User: The target is an integral membrane protein from uncultured Candidatus Thioglobus sp.

Target: MGFAFLQERRAINAGTELAVSRGHQVDKIEVKPGFGNLLLWKSIYEFDGKFYVDGIRAGMSVNIYPGTSIAKLNPADDFPWLDANTQQAKDIVRFTKFAKGFVALHPDNPNIVIDMRYSLVPNQIQPMWMIEVDQTKNKTEHIKYSHKRKNTESNYALFWRMLKGDR

Starting minibinder: MDEFEKFLRSKMIKTFIENAYQLFNGNKELFEQIFESIVDDFKDLFDEDEIREEFYKFLEKNR

A model of the two together, with the target as the first chain:
Amino acid sequence: MGFAFLQERRAINAGTELAVSRGHQVDKIEVKPGFGNLLLWKSIYEFDGKFYVDGIRAGMSVNIYPGTSIAKLNPADDFPWLDANTQQAKDIVRFTKFAKGFVALHPDNPNIVIDMRYSLVPNQIQPMWMIEVDQTKNKTEHIKYSHKRKNTESNYALFWRMLKGDR
Amino acid sequence: MDEFEKFLRSKMIKTFIENAYQLFNGNKELFEQIFESIVDDFKDLFDEDEIREEFYKFLEKNR
């Protein structure tokens, strides 16, 4: 078992303890390492229909960067106009399976479904990729892939500060 | 895996590679030197062969 396994377990344990400290019962927690490192981790878990994202730095001691929460996607509530037999509806199901259920509406656009698992800054909702529903499409047309074109310099700076263990 | 799923996975991997490349300030030579570390970071998310294929395509386009 390598060092990566140890760091993943430390991140899982810290994320679980954080959820417990909030009074949340967690069945499923995911941790994702940051780019090119085993120190800074994104934690995501589901509780009571919401996802919670936090940053965890597994250094000599464990540092927590509390994040935010967002409602889990509910297609019946979120896209009530979209017939389940349309290609776009099927594409949402496909995207949801790929994301292992970690999908939500984009906070700024109700036509966008985001994958919650990946962000440069681990304690934020900064989707790397997403899909966009278009009401004008016919029933055979596929959903549109969408992505964040670039991160800001301030987000890169924040990532490096967190990686270094700064507050 | 159908053609649309292959399309989405390819796009997601390309997005991932572009974001990683930008983190290293577009330094192609440094990015190539750390390639295996990048693959290891994300092999739980994507198949290693998928990542390698897209990585080499990315390098060809950015020659």

How does this design sit?

Advisor: Nothing here is measured: structures and binding effects are all model predictions. Binder helix 1 lays Phe4, Leu8, Met12, Phe16 and Leu23 along a largely aromatic target surface that includes Phe35, Phe98, Trp129, Tyr145 and Trp160. Binder Leu45 in helix 2 meets target Tyr118, and the binder's loop residue Phe46 meets target Phe98. Each mutant is compared with its parent, the best design so far.

User: What does Phe46Tyr do?

Advisor: It is computed to be strongly unfavorable. The parent's ring rests against target Phe98, while the mutant has no reliable placement. Burying the added hydroxyl may be costly.

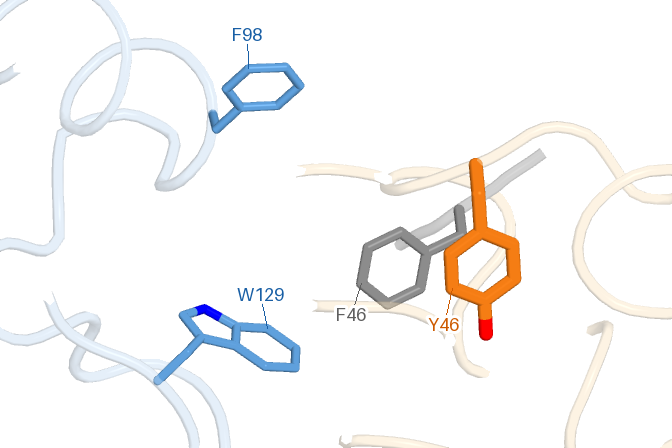
Phe46Tyr is shown with the old side chain gray, the new one orange, and target Phe98 and Trp129 blue. Here and below, any dashes link polar atoms that lie close in one sampled model; the text goes by what most predictions agree on, which may be fewer bonds.

User: And Phe16Val with Phe46Tyr?

Advisor: The pair is computed to be very unfavorable, with no dependable pose. Valine may fall short of target Phe35 and Met128, which Phe16 touches, but Phe46Tyr already does badly alone.

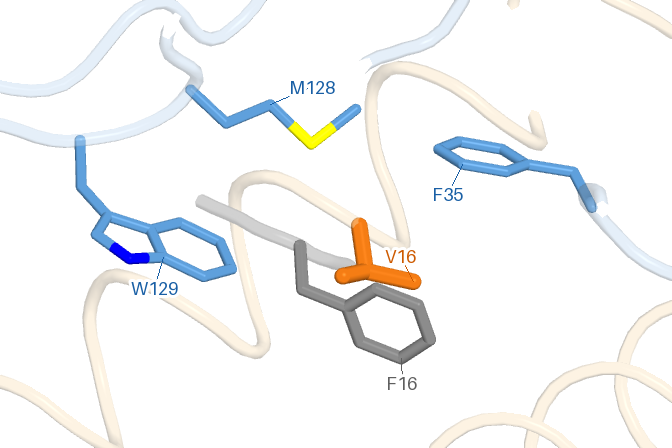
Phe16Val appears beside target Phe35, Met128 and Trp129.

User: What about Thr15Glu in helix 1?

Advisor: This is computed to be favorable and becomes the parent. Glutamate keeps threonine's contact with target Trp129 and hydrogen bond to Tyr145, leaves Met128 and His147, and bonds to the Lys148 backbone. Its longer reach may explain the gain. Binder Glu5 also acquires a salt bridge to target Arg94.

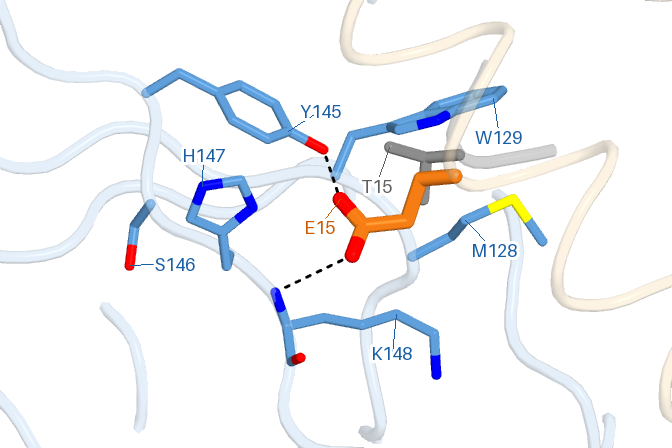
Thr15Glu is drawn with target Trp129, Tyr145 and Lys148.

User: How does Phe42Tyr in helix 2 fare?

Advisor: It is computed to be highly unfavorable. Phenylalanine lies against target Tyr118 and Trp129; the mutant cannot be placed reliably, so contacts leave the cause unclear.

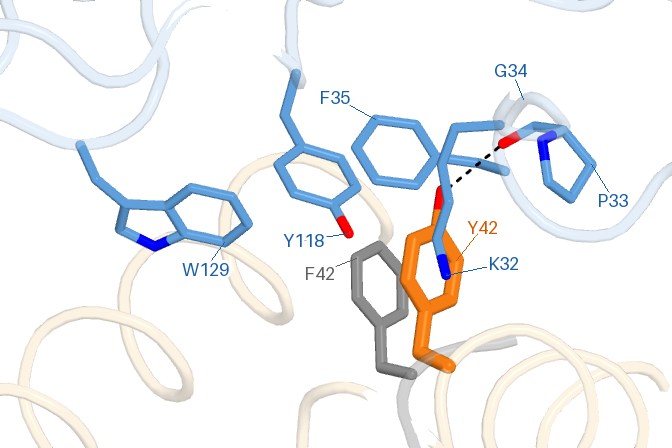
Phe42Tyr appears with target Phe35, Tyr118 and Trp129.

User: Asp2Met, Phe4Met and Phe46Asp?

Advisor: Together they are computed to be strongly unfavorable, leaving the pose uncertain. They remove a salt bridge to target Arg94 and two rings, one against target His142 and Ile143, the other against Phe98 and Trp129. Any of these losses could matter.

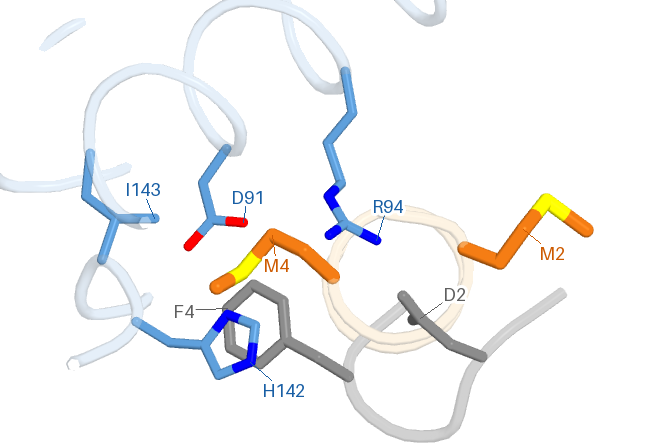
Phe4Met and Asp2Met are overlaid on the parent's pose near target Arg94, His142 and Ile143.

User: What happens with Phe42Arg?

Advisor: The mutation is computed to be unfavorable. Arginine retains target Tyr118 and hydrogen-bonds to the Pro33 backbone, but loses Trp129, while binder Glu15 releases target Lys148. The new bond apparently cannot compensate.

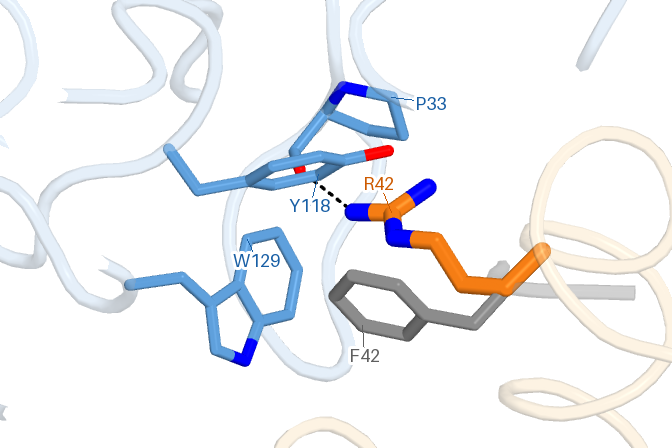
Phe42Arg is shown with target Pro33, Tyr118 and Trp129.

User: And Phe4Arg with Phe42Arg?

Advisor: This mutant is computed to be very unfavorable and lacks a trustworthy pose. It fares worse than Phe42Arg alone, suggesting that arginine poorly replaces the ring against target Asp91, His142 and Ile143.

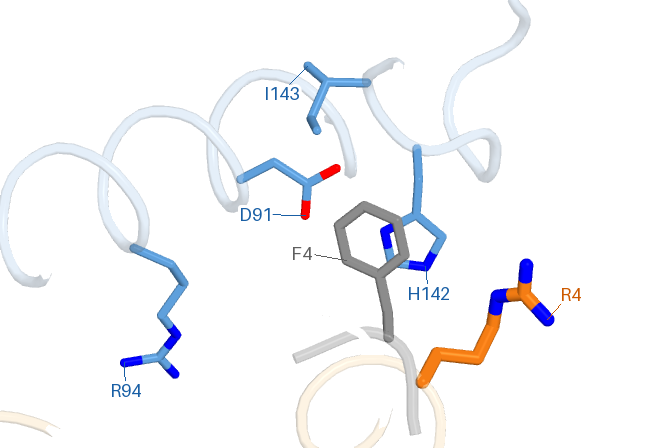
Phe4Arg appears among target Asp91, Arg94, His142 and Ile143.

User: Leu23Phe with Leu45Tyr?

Advisor: The combination is computed to be strongly unfavorable, with no settled placement. Both leucines sit among target aromatics, Leu23 by Phe159 and Trp160, Leu45 by Phe98 and Tyr118. Larger rings might crowd either site.

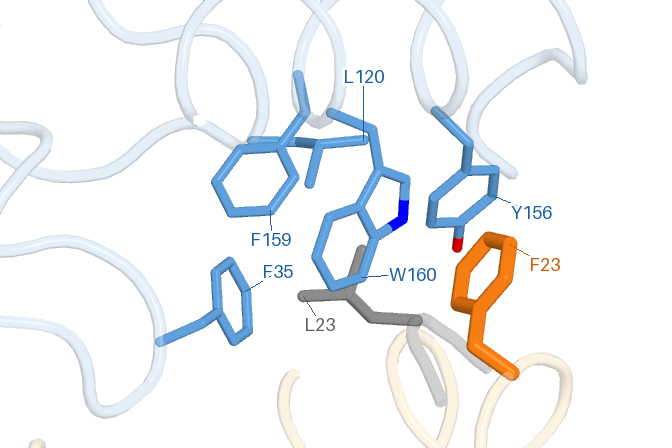
Leu23Phe is overlaid on the parent's pose near target Phe35, Tyr156, Phe159 and Trp160.

User: What of Glu15Trp, Asn19Leu and Phe46Lys?

Advisor: These are computed to be highly unfavorable, and no clear pose emerges. The parent's Glu15 and Asn19 hydrogen-bond to target Tyr145 and Asn151, respectively. The mutant replaces both and puts a charge where Phe46 meets target aromatics, so blame cannot be assigned.

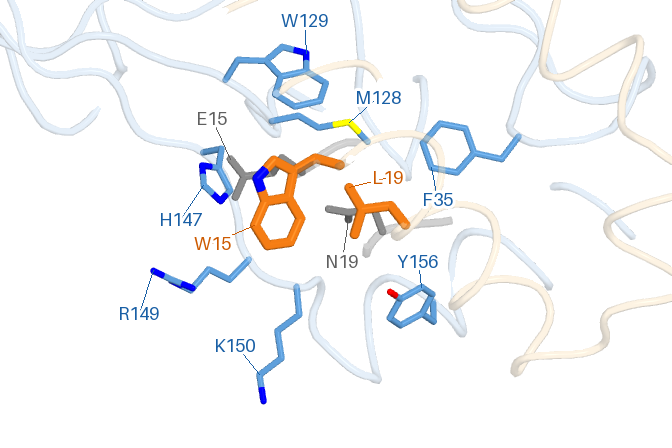
Glu15Trp and Asn19Leu appear with target Phe35, Trp129 and Arg149.

User: Leu23Phe alone?

Advisor: By itself it is computed to be strongly unfavorable, without a reliable pose. Leucine nestles among target Phe35, Tyr156, Phe159 and Trp160, where a rigid ring probably fits poorly.

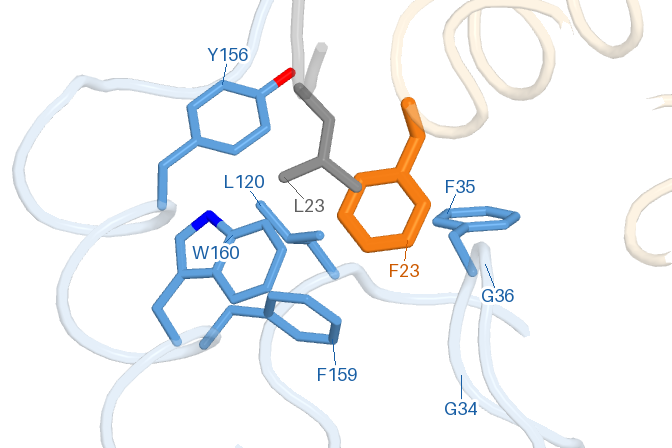
Leu23Phe is drawn among target Phe35, Tyr156, Phe159 and Trp160.

User: Arg9Met, Glu15Lys and Phe46Trp?

Advisor: This set is computed to be very unfavorable, its placement uncertain. Binder Arg9 has no consistent contact to lose. Lysine cannot accept hydrogen bonds as Glu15 can, and tryptophan may crowd target Phe98 and Trp129, though neither effect is isolated.

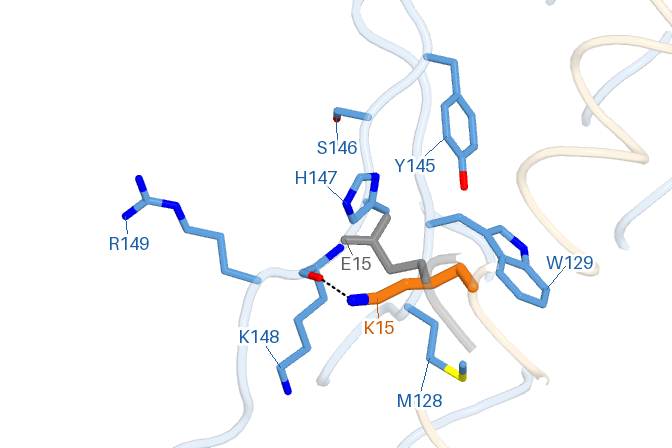
Glu15Lys appears near target Tyr145, Lys148 and Arg149.

User: How about Asn19Leu with Ile34Lys?

Advisor: The pair is computed to be strongly favorable, and both mutations join the parent. Position 19 trades hydrogen bonds to target Lys148 and Asn151 for contact with Leu120 while keeping Phe35, a patch that plausibly prefers hydrocarbon. In helix 2, Lys34 only grazes target Gly36, where isoleucine has no lasting contact, and binder Asp41 gains a hydrogen bond to the target's Phe35 backbone. Neither mutation can be credited alone.

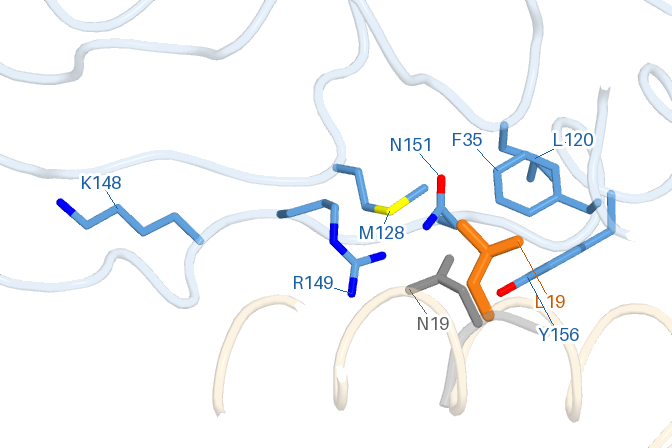
Asn19Leu is shown with target Phe35, Leu120, Lys148 and Asn151.

User: Asp2Gln, Phe4Val and Asp41Leu?

Advisor: They are computed to be highly unfavorable, with no dependable pose. The mutant removes the charge paired with target Arg94, shrinks the side chain against target Ile143, and forfeits Asp41's hydrogen bonds to the target backbone at Phe35 and Gly36. Each could contribute.

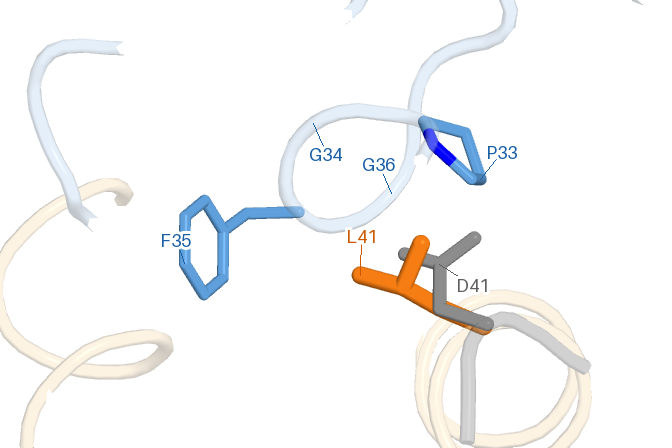
Asp41Leu is overlaid on the parent's pose beside target Pro33 through Gly36.

User: What does Lys11Leu in helix 1 do?

Advisor: It is computed to be strongly unfavorable. Lysine lies along target Tyr145 and His147, whereas the mutant has no convincing placement. Those contacts do not explain so large an effect.

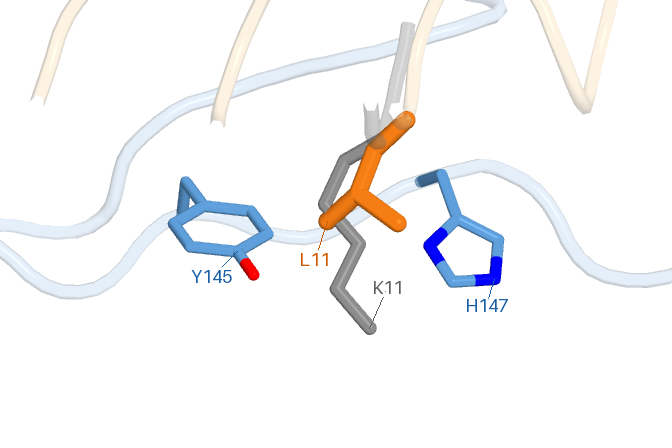
Lys11Leu appears with target Tyr145 and His147.

User: Phe16Met, Phe42Tyr and Leu45Glu?

Advisor: This mutant is computed to be favorable, so all three carry forward. Met16 still touches target Met128, and Tyr42 keeps target Tyr118 and Trp129. Glu45 retains leucine's contacts with target Phe98 and Tyr118, loses Trp129, and adds salt bridges to Lys32 and Arg117 plus a hydrogen bond to Tyr118. That charge pairing may drive the gain, although it is not isolated. Phe42Tyr, harmful alone in an earlier parent, seems to depend on context.

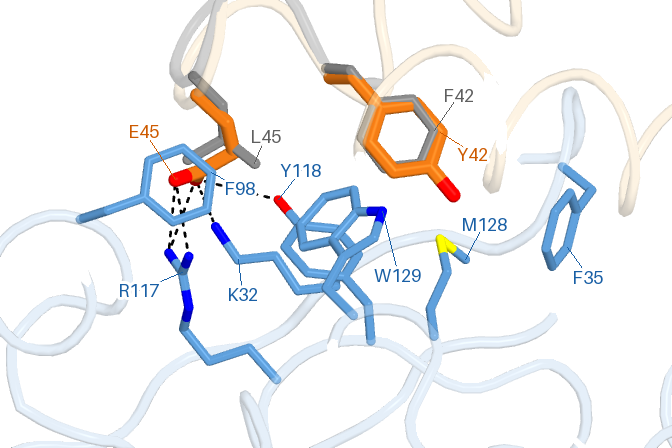
Leu45Glu and Phe42Tyr are drawn with target Lys32, Arg117, Tyr118 and Trp129.

User: And Met16Arg, Gln22Glu and Lys34Arg?

Advisor: The trio is computed to be very unfavorable, leaving no clear pose. In the parent, Gln22 hydrogen-bonds to target Tyr156, and Lys34 to the target's Gly36 backbone. Disturbing these could hurt, as could a charge at position 16, against target Met128.

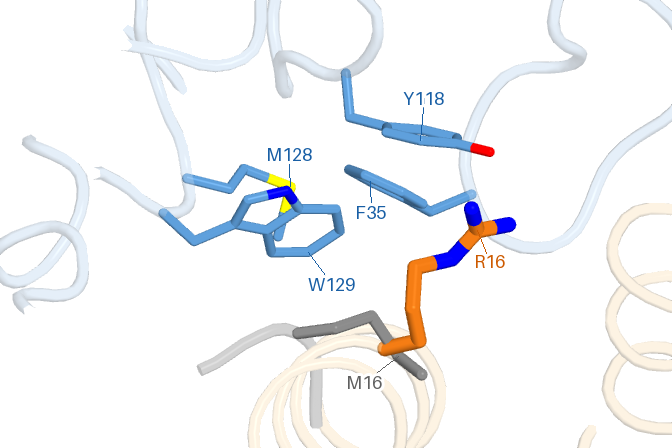
Met16Arg appears near target Phe35, Met128 and Trp129.

User: Phe4Glu, Leu19Gln and Tyr42Thr?

Advisor: These are computed to be strongly unfavorable, and the binder cannot be placed confidently. Side chains against target Ile143, Leu120 and Trp129, respectively, become more polar or smaller, probably eroding the packing.

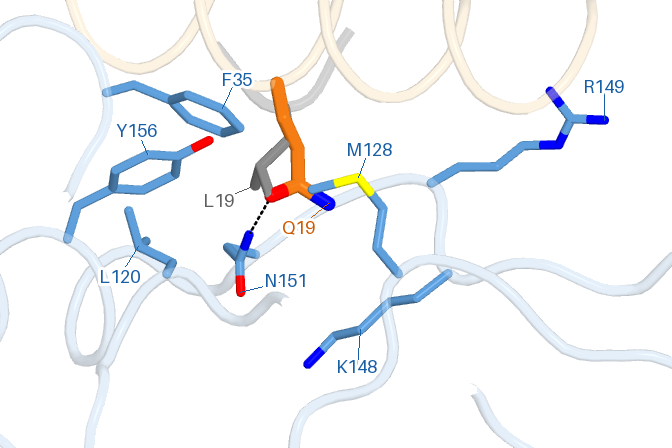
Leu19Gln is shown with target Phe35, Leu120 and Met128.

User: Leu23Val, Ile38Val and Asp44Glu?

Advisor: The set is computed to be roughly neutral, so the parent stays. Val23 keeps leucine's four aromatic partners but loses target Leu120, while Val38 settles against target Phe35, which isoleucine only brushes. Glu44 gains a salt bridge to target Lys32 but approaches target Glu8 and Glu30. Gains and losses may cancel.

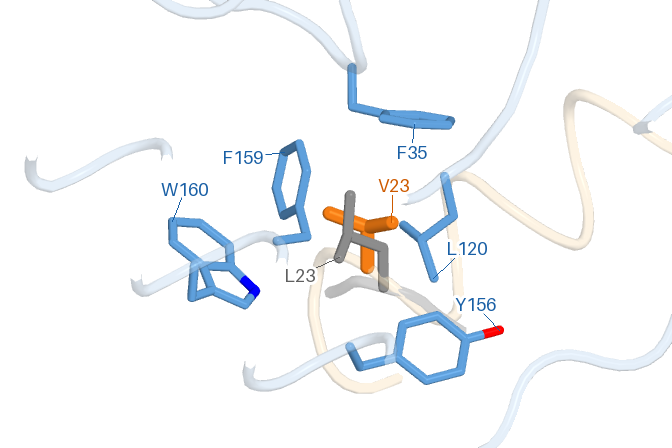
Leu23Val appears among target Phe35, Leu120, Tyr156, Phe159 and Trp160.

User: Which design is best overall?

Advisor: The one carrying Thr15Glu, Phe16Met, Asn19Leu, Ile34Lys, Phe42Tyr and Leu45Glu is computed to be far more favorable than the start, with a confidently predicted interface.

Its sequence: MDEFEKFLRSKMIKEMIELAYQLFNGNKELFEQKFESIVDDYKDEFDEDEIREEFYKFLEKNR

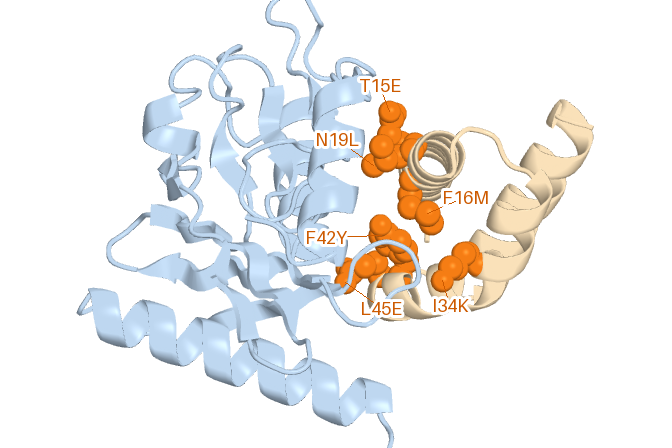
The whole complex shows the target in pale blue, the binder in pale orange, and side chains changed from the start as orange spheres.

User: What does this target want from a binder?

Advisor: The predictions favor a hydrophobic face of carefully sized side chains: phenylalanine at binder positions 4 and 46, methionine at 12, a sizeable nonpolar residue at 16, leucine at 19, an aliphatic residue at 23, and an aromatic ring at 42.

Around that face they favor keeping Lys11 and giving acidic side chains specific partners. Binder Asp2 and Glu5 pair with target Arg94, Glu15 with target Tyr145 and Arg149, Asp41 with the target backbone at Phe35 and Gly36, and Glu45 with target Lys32 and Arg117.

They disfavor tyrosine at 46, phenylalanine at 23, leucine at 11 and arginine at 42. Charges at 4, 16 and 46 also look best avoided, though that evidence comes only from combined mutations.